# Antibody Fv design against a bacterial HMA domain-containing protein

Target sequence: MRKLLLIINLLLIFGCNGNIEKTKIEIPSAQCGMCAITIEGALNKIDGVKKVLVDMDALKVTVAYDGEKTDVKSFELAISNAGYQANETLSNAEVYKTLPGCCKLPEDR

Starting Fv, with each chain numbered sequentially: VH: EVQLVESGGGLVQPGGSLRLSCAASGFTFSRSIMTWVRQAPGKGLEWVSVIIDPDPTNYADSVKGRFTISRHNSKNTLFLQMNSLRAEDTAVYYCARLQSSFRMDVWGQGTTVTVSS VL: DIQMTQSPSSLSASVGDRVTITCRASQSIGDYLNWYQQKPGKAPKLLIFAADVLHTGAPSRFSGSGSGTDFTLTISSLQPEDFATYYCQQFNPGGPSTFGQGTKLEIK

Backbone model:
């Protein structure tokens, strides 16, 4: 009985490792290097996120993740709640107001 | 093409000053975190300083109070003002671009600073 | 400060050999570890970041592994252009970045 349960558990662990997905998210309101640090930190807190790569030249972030644990909507919301636009998801306005001046759009500084 | 080019190195006496420059091209300089790394002759790499824009900045303990990192975004130039130089500051100084995961993905060729009598 | 200790300090190997270089952090750094290659008289080049991600343009014979405190750089089949000094680098988000002391890889 216990040996069979161990085999089942091992198969479940092995199966989970095979479902890694990637997505690119636009971050058009990011203005400076601090934005990249904040966005990376917010995404790395999400269970199931494996790797985060912020590209400040392209204003995009690439996320590798376990699709059974999390999804793109969760990433968009985390970036929005960090004060930045993510794809079509607007920034959380209350958080945006608290950002340092270098992280705000020029017209809001 | 992405490039960084350092200048301003030279021979200086202990207690003297030098200002290093790093000219950037091929990328949006104002959105990039910039850093200085040095390498003493025959030694390994040592991080010196980092600047985001223009705050926050940070320094290695060995240079804090003597070195000042700054940048001029409209001229795509990074600077390191080095005061009260000591023999142990003798090194090749590199500027580098810092990306997410704090990787230094672009480096300059280096400029040599020699501090001796 | 987080200390980074590389092993070995130097090694000799032949073209075609599998080479392994290790880096140990004095405390857990997650996967915030990068690897650089430096040839004499040249600036360092980024090879691996975030412990195991190959940098664009780096040869596929390079791979990284590890998390926490113990990290490994592997060259699967050594080429003549791979003779260089290799550095690991960590970044502490509240403190200074530190490099390992370097591993010099020489031709046998």
């Amino acid at each position: 009985m216990r040996k069979l349960l161990l085999i089942i558990n091992l198969l479940l662990i092995f199966g989970c490792n095979g479902n890694i997905e990637k997505t690119k998210i636009e971050i058009p309101s990011a203005q400076c290097g601090m934005c990249a640090i904040t966005i990376e930190g917010a995404l790395n807190k999400i269970d199931g996120v494996k790797k985060v790569l912020v590209d400040m030249d392209a204003l995009k972030v690439t996320v590798a993740y376990d699709g059974e644990k999390t999804d793109v909507k969760s990433f968009e919301l985390a970036i929005s709640n960090a004060g930045y636009q993510a794809n079509e998801t607007l920034s959380n306005a209350e958080v945006y107001k608290t950002l340092p001046g270098c992280c705000k759009l020029p017209e809001d500084r | 093409e992405v490039q960084l080019v350092e200048s301003g190195g030279g021979l200086v006496q202990p207690g003297g000053s030098l200002r290093l420059s790093c000219a950037a091209s091929g990328f949006t300089f104002s959105r990039s975190i910039m850093t200085w790394v040095r390498q003493a002759p025959g030694k390994g790499l040592e991080w010196v300083s980092v600047i985001i824009d223009p705050d926050p900045t940070n320094y290695a303990d060995s240079v804090k109070g003597r070195f000042t990192i700054s940048r001029h975004n409209s001229k795509n130039t990074l600077f390191l003002q080095m005061n009260s130089l000591r023999a142990e500051d003798t090194a090749v100084y590199y500027c580098a671009r810092l990306q997410s995961s704090f990787r230094m993905d672009v480096w300059g060729q280096g400029t040599t600073v020699t501090v001796s009598s | 400060d987080i200390q980074m200790t590389q092993s070995p300090s130097s090694l000799s190997a032949s073209v075609g050999d599998r080479v392994t270089i290790t880096c140990r952090a004095s405390q857990s750094i997650g996967d915030y570890l990068n690897w650089y290659q430096q040839k004499p008289g040249k600036a360092p080049k980024l090879l691996i970041f975030a412990a195991d991600v190959l940098h664009t343009g780096a040869p596929s014979r390079f791979s990284g592994s590890g998390s926490g405190t113990d990290f490994t750089l592997t060259i699967s089949s050594l080429q003549p252009e791979d003779f260089a000094t290799y550095y690991c680098q960590q970044f502490n988000p509240g403190g200074p970045s530190t490099f390992g002391q370097g591993t010099k890889l020489e031709i046998k």

All structures and outcomes below are model predictions, and none has been checked by experiment.

## Round 1: VH F27Y

Scored against the starting design, our first template, VH F27Y is predicted to be beneficial. Phe27 in CDR-H1 only grazes target Asp57, and Tyr27 does the same. The edit adds a hydroxyl to the ring, but the contacts do not explain the gain. F27Y enters the template.

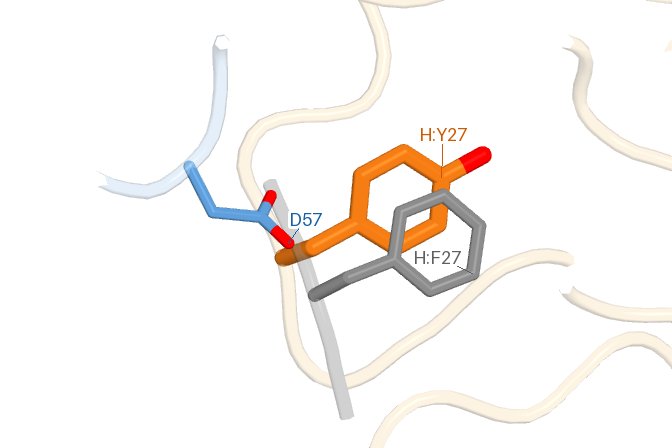
VH F27Y beside target Asp57, with the old side chain gray, the new one orange and target residues blue. Dashes in these pictures mark polar contacts in a single prediction; the text follows the consensus of the predictions, so the two can differ.

## Round 2: VH R31Q

Evaluated next, VH R31Q is predicted to bind far more weakly than the template. Arg31 in CDR-H1 makes a backbone-to-backbone hydrogen bond with target Gly33, bonds to the backbone of Met56, and lies against Met56 and Leu59. With glutamine, the model cannot place the Fv reliably. The shorter, neutral side chain probably cannot span this site as arginine does, and Arg31 stays.

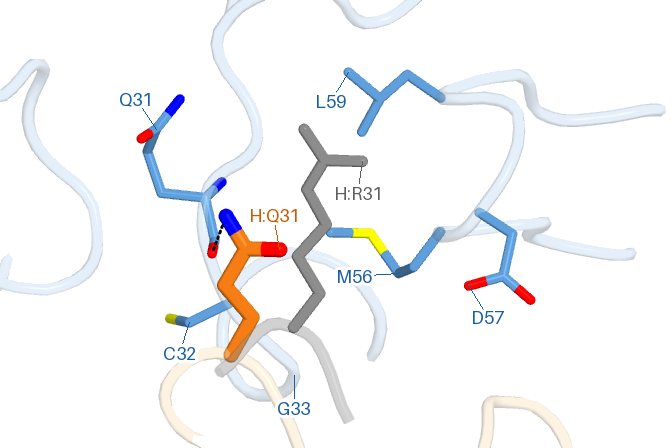
VH R31Q with target Gly33, Met56, Asp57 and Leu59.

## Round 3: VH I52Y

In the VH I52Y variant, the modelled interaction is weakened. Ile52 in CDR-H2 rests against Met34 on a target helix. Tyrosine keeps that contact and reaches Ile37, while VH Ser101 gains a hydrogen bond to target Glu40. However, VH Arg31 loses its bond to the target's Met56 backbone, so the bulky ring may shift the neighboring loop. The edit is dropped.

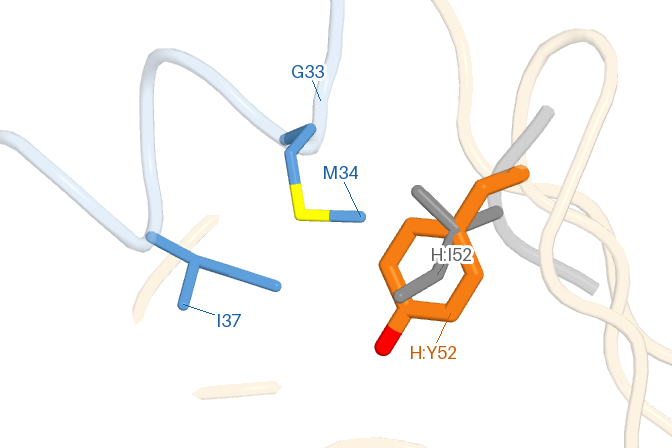
VH I52Y with target Gly33, Met34 and Ile37.

## Round 4: VH P56N

For binding to the target, VH P56N is predicted to be neutral. Proline and asparagine at this CDR-H2 position both lie against target Met34, which suggests that the contact does not need proline's rigid ring. The template keeps Pro56.

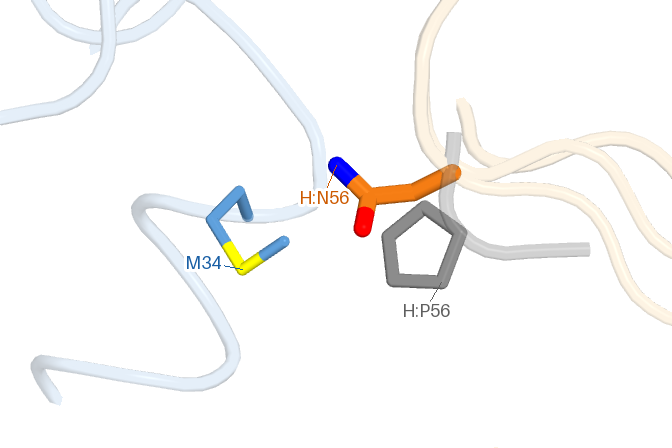
VH P56N beside target Met34.

## Round 5: VH S30G and VL D52E

Scored together, VH S30G and VL D52E are predicted to be strongly detrimental. VH Ser30 in CDR-H1 skims target Gln31, Cys32 and Gly33, while VL Asp52 in CDR-L2 forms a salt bridge with target Lys51. The variant has no dependable binding geometry. Glycine could loosen its loop, or the longer glutamate could misplace the charge, but the effects cannot be separated. Neither edit is kept.

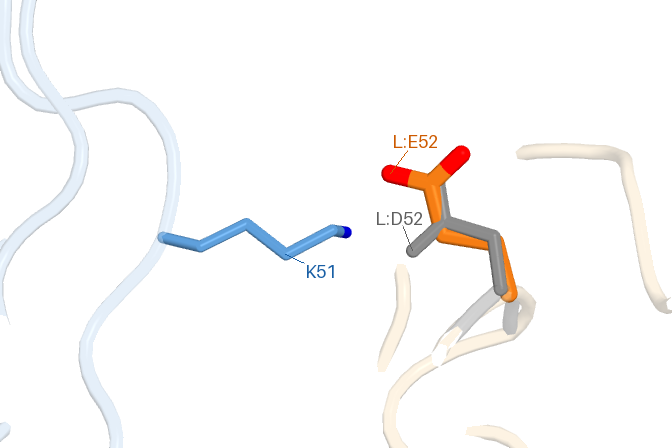
VL D52E beside target Lys51.

## Round 6: VH S30D

Evaluated alone, VH S30D is expected to bind far more weakly than the template. Ser30 has only marginal contact with target residues 31 to 33, yet aspartate leaves the placement of the Fv uncertain. A charge may be hard to accommodate here, though those faint contacts do not account for so large a loss. Ser30 remains.

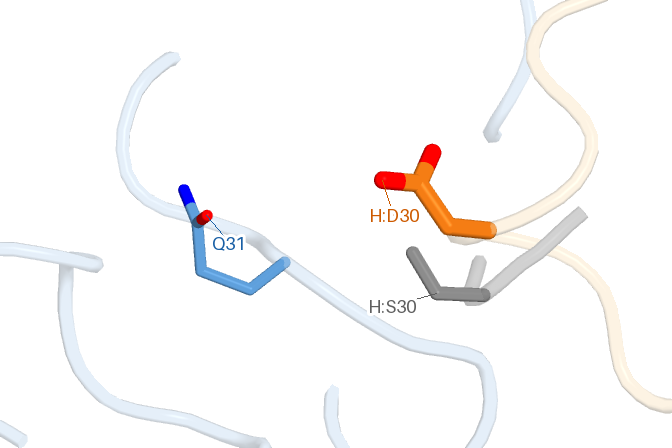
VH S30D beside target Gln31.

## Round 7: VH I52T

In the VH I52T variant, the predicted interaction is weakened. Threonine still meets target Met34, but it is smaller and more polar than isoleucine. As with tyrosine, VH Arg31 loses its bond to the target's Met56 backbone. Since both a larger and a smaller residue do worse, isoleucine's shape and nonpolar surface seem to suit this helix. It stays in the template.

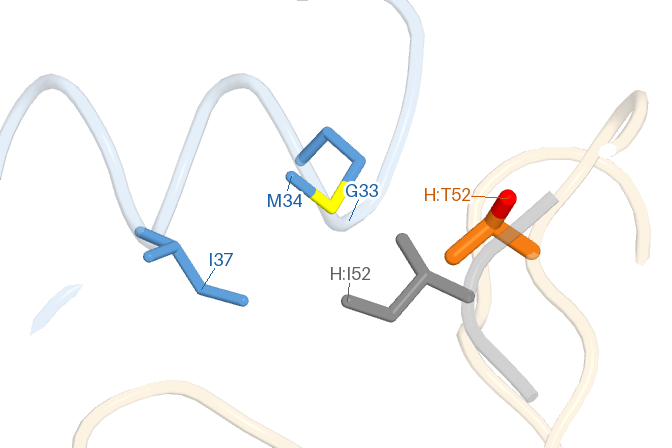
VH I52T with target Gly33, Met34 and Ile37.

## Round 8: VL P93W

For predicted binding, VL P93W is neutral. Pro93 in CDR-L3 has no persistent contact with the target, whereas tryptophan reaches target Ile37. VH Ile52 also gains contact with target Gly33, but the VH Ser101 backbone loses its hydrogen bond to target Glu40. These changes may cancel out, and the edit is not adopted.

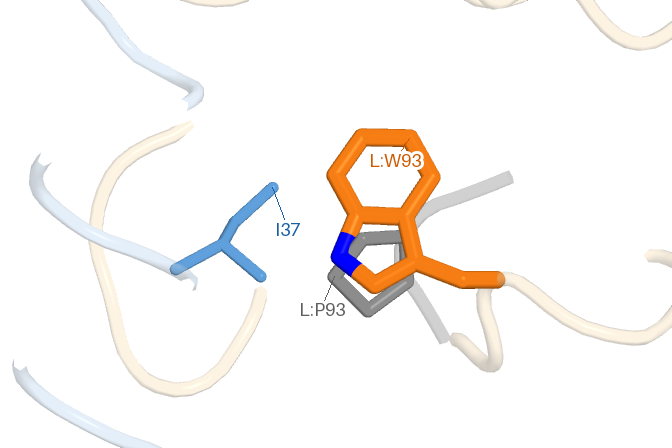
VL P93W beside target Ile37.

## Round 9: VH S101Y

Scored against the template, VH S101Y is predicted to be beneficial. Ser101 in CDR-H3 bonds through its backbone to Glu40 on a target helix. Tyr101 instead engages a target strand, hydrogen bonding to the Val52 backbone and leaning on Leu53. Neighboring VH Ser100 moves its nonpolar contact from target Val54 to Leu53. Tyrosine plausibly suits a strand edge because it can both cover side chains and bond to exposed backbone. S101Y joins the template.

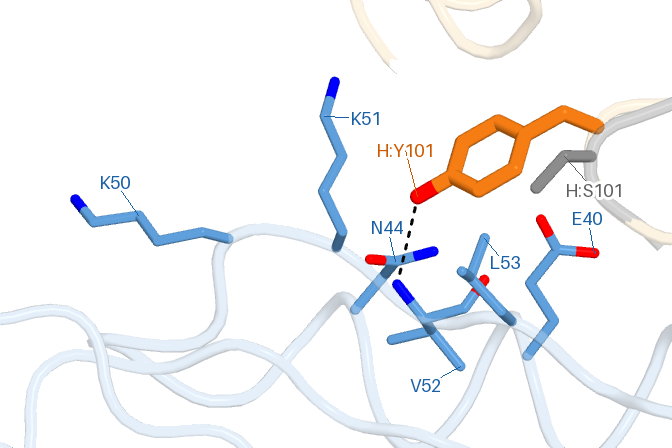
VH S101Y with target Glu40, Lys51, Val52 and Leu53.

## Round 10: VH I52Y and VH Q99R

Evaluated as a pair, VH I52Y and VH Q99R are predicted to bind far more weakly than the template. Ile52 now touches target Met34 and Ile37, while Gln99 in CDR-H3 brushes target Val54, Met56 and Asp57. The model finds no convincing arrangement for the variant. I52Y was unfavorable alone in round 3 and may contribute, but the part played by Q99R is unresolved. Both are set aside.

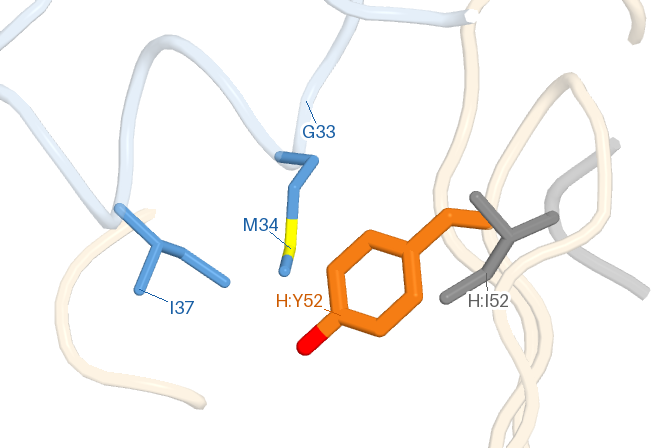
VH I52Y with target Gly33, Met34 and Ile37.

## Round 11: VL D52H

In the VL D52H variant, the computed interaction is greatly weakened. The edit replaces the carboxylate that pairs with target Lys51 with a bulkier, mostly neutral ring, and the complex no longer has a well-defined geometry. Losing the salt bridge is a likely cause, although round 5 leaves open whether charge alone is enough here. Asp52 is retained.

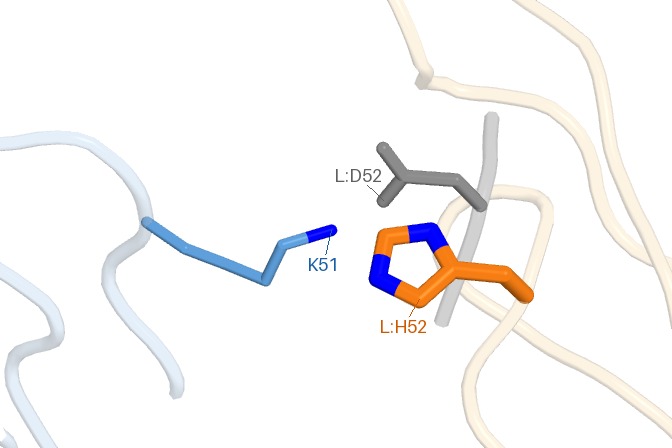
VL D52H beside target Lys51.

## Round 12: VH S100Y

For binding to the target, VH S100Y is predicted to be highly detrimental. Ser100 in CDR-H3 sits against target Leu53 and hydrogen bonds to the Val54 backbone. With tyrosine, no reliable complex emerges. The ring probably needs more room than this spot beside the strand offers, so Ser100 stays.

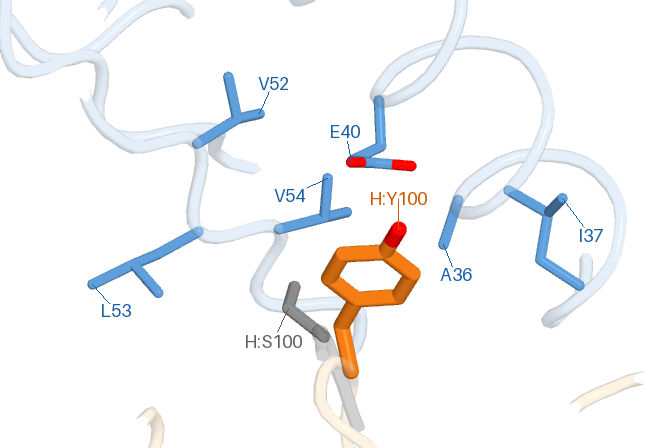
VH S100Y with target Ile37, Glu40, Leu53 and Val54.

## Round 13: VH Y27F and VL D31H

Scored together, VH Y27F and VL D31H are predicted to be strongly detrimental. The first reverses round 1 at a position that just reaches target Asp57. The second removes the salt bridge from CDR-L1 to target Lys51. The model cannot settle on a binding mode. The lost charge pair is a plausible cause, but the reversal may also contribute. The template is unchanged.

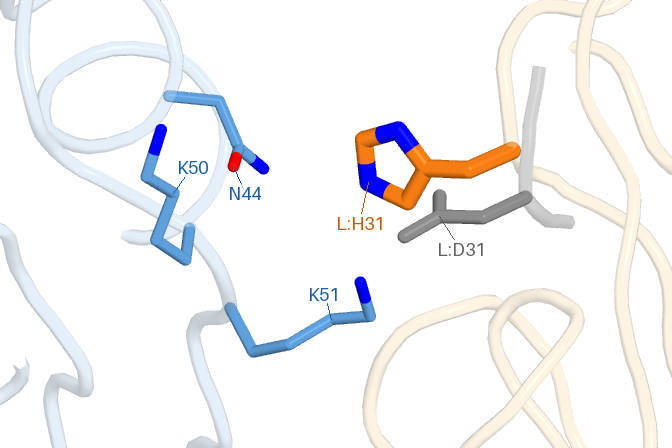
VL D31H with target Asn44, Lys50 and Lys51.

## Round 14: VH Y101T and VL D31S

Evaluated jointly, VH Y101T and VL D31S are expected to bind more weakly than the template. Thr101 only skims target Glu40, Val52 and Leu53, giving up tyrosine's hydrogen bond and close fit. VL Ser31 remains near target Lys51 but cannot form a salt bridge.

Elsewhere, VL Val53 loses contact with target Lys51, and VH Asp105 comes near the like-charged target Asp57. VH Gln99 replaces VH Arg31 in bonding to the target's Met56 backbone, and VH Ser100 regains contact with target Val54. Either edit could explain the decline, and neither is kept.

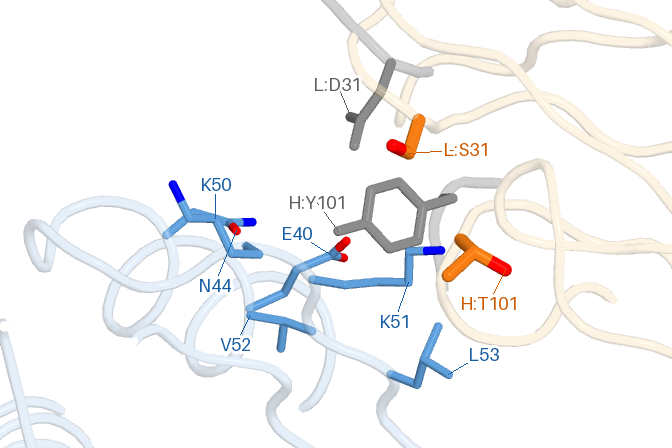
VH Y101T and VL D31S with target Glu40, Lys51, Val52 and Leu53.

## Round 15: VH S100I

In the VH S100I variant, the predicted interaction is much weaker. Isoleucine might seem a good partner for target Leu53, but it adds branched bulk and lacks a hydroxyl to offer the Val54 backbone. The Fv again cannot be positioned with confidence. Together with round 12, this suggests that the site needs a small polar residue. Ser100 remains.

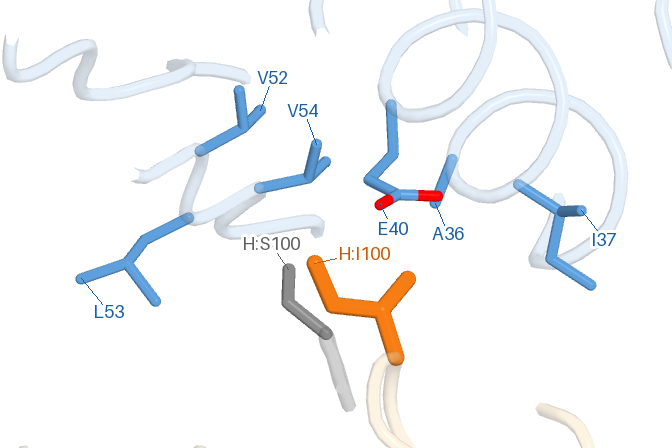
VH S100I with target Ile37, Glu40, Leu53 and Val54.

## Round 16: VH T28I and VH Q99R

For predicted binding, the combination of VH T28I and VH Q99R is highly beneficial. Thr28 in CDR-H1 has no lasting target contact, whereas Ile28 lies against target Asp57 and hydrogen bonds to it through its own backbone. Gln99 brushes target Val54, Met56 and Asp57. Arg99 touches Val54 and Asp55 just as lightly, but brings a positive charge to an acidic patch.

The surrounding interface also gains contacts. VH Arg31 bonds to the target's Asp57 backbone, VH Ser100 bonds to target Glu40, and VH Tyr101 meets target Lys51. Neither edit is tested alone, so the credit belongs to the pair, though Arg99 is evidently tolerated in this setting, with VH Ile52 in place. Both enter the template.

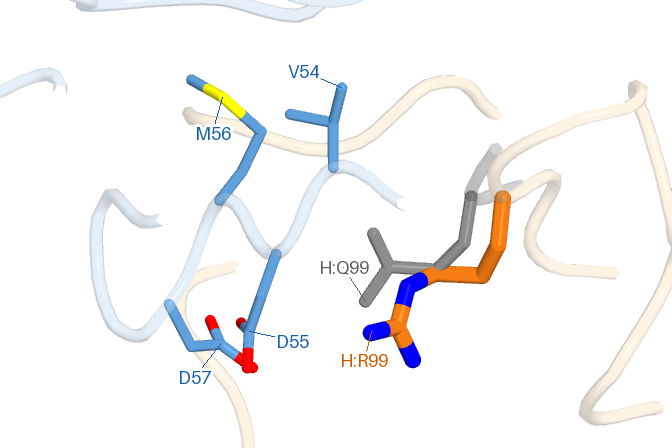
VH Q99R with target Val54, Asp55, Met56 and Asp57.

## Round 17: VH D53S and VH P56N

Scored together, VH D53S and VH P56N are predicted to be beneficial. In CDR-H2, Asp53 grazes target Cys32 and Cys102, while Ser53 grazes Met34 and Cys102. Asn56 touches target Met34 more lightly than proline does. These contacts do not explain the gain. P56N was neutral on an earlier template, hinting that removing a charge near the sulfur-containing residues helps, but the edits may act together. Both are carried forward.

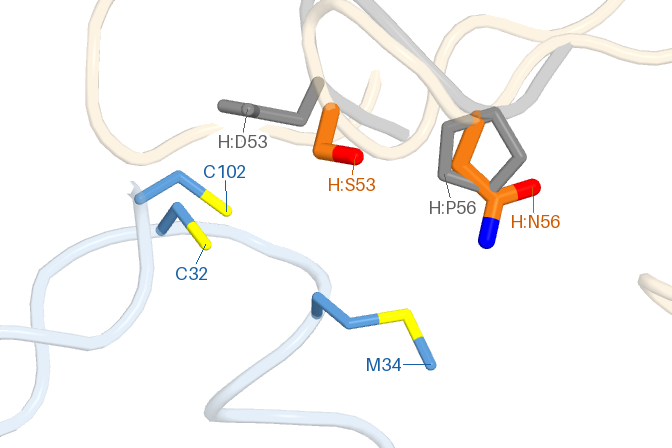
VH D53S and VH P56N with target Cys32, Met34 and Cys102.

## Round 18: VH Y101F

Evaluated against the template, VH Y101F is predicted to bind far more weakly. Tyr101 by now covers target Lys51, Val52 and Leu53, bonds to the Val52 backbone, and bonds to Glu40 through its own backbone. Phenylalanine still meets Lys51 and Leu53 but makes neither hydrogen bond.

Contacts also disappear between VH Ile28 and target Asp57, VH Ile52 and target Ile37, and VL Tyr32 and target Glu40. VH Arg97 gains a salt bridge to target Asp57 and VH Asn56 settles against target Met34, without making up the loss. Since the edit removes only a hydroxyl, that group probably helps hold the wider interface in position. Tyr101 stays.

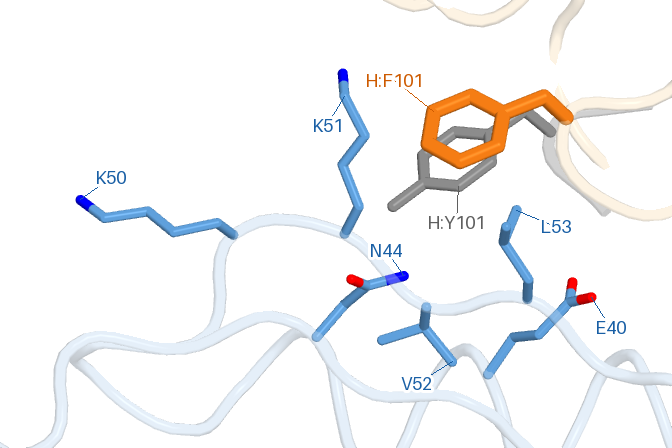
VH Y101F with target Glu40, Lys51, Val52 and Leu53.

## Final design

The best design is the template from round 17, carrying VH F27Y, T28I, D53S, P56N, Q99R and S101Y with an unchanged VL. It is predicted to bind far better than the starting Fv, and its interface is modelled with confidence.

Final sequence: VH: EVQLVESGGGLVQPGGSLRLSCAASGYIFSRSIMTWVRQAPGKGLEWVSVIISPDNTNYADSVKGRFTISRHNSKNTLFLQMNSLRAEDTAVYYCARLRSYFRMDVWGQGTTVTVSS VL: DIQMTQSPSSLSASVGDRVTITCRASQSIGDYLNWYQQKPGKAPKLLIFAADVLHTGAPSRFSGSGSGTDFTLTISSLQPEDFATYYCQQFNPGGPSTFGQGTKLEIK

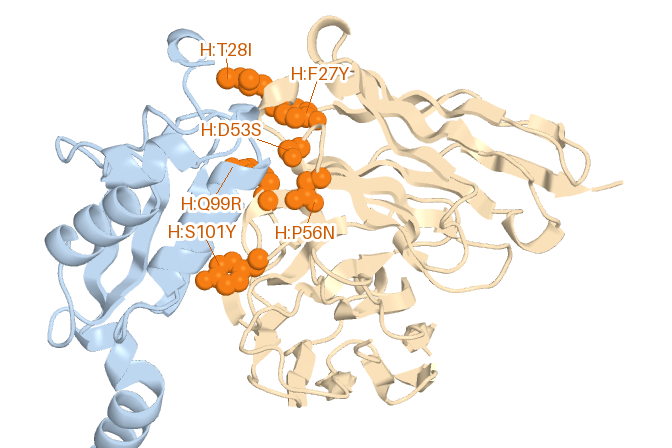
The final complex, with the target pale blue, the Fv pale orange and side chains that differ from the start as orange spheres.

## What this target wants from a binder

Along the target strand from Lys51 to Val54, the predictions favor backbone hydrogen bonds combined with a close fit. That means a small serine at VH 100 and a tyrosine, including its hydroxyl, at VH 101. Both also bond to target Glu40, as does VL Tyr32, which reaches Asn44 too. Target Lys51 pairs with aspartates at VL 31 and VL 52, while VL Phe49 and Val53 add nonpolar contact with the strand.

Around target Asp55 to Leu59, the predictions favor arginine at VH 31, along with the pair VH Ile28 and Arg99. In the final model, Arg99 forms a salt bridge with target Asp55. The helical face at target Gly33, Met34 and Ile37 takes hydrophobic partners, here VH Ile33, Ile52 and Phe102. VH Tyr27 and the VH Ser53 and Asn56 pair are also favored, for reasons the contacts leave unclear.

The predictions argue against bulk at VH 100, phenylalanine at VH 101, glutamine at VH 31, aspartate at VH 30, tyrosine or threonine at VH 52, and giving up the acidic partners of target Lys51. Extra contact alone, as with VL Trp93, need not improve predicted binding.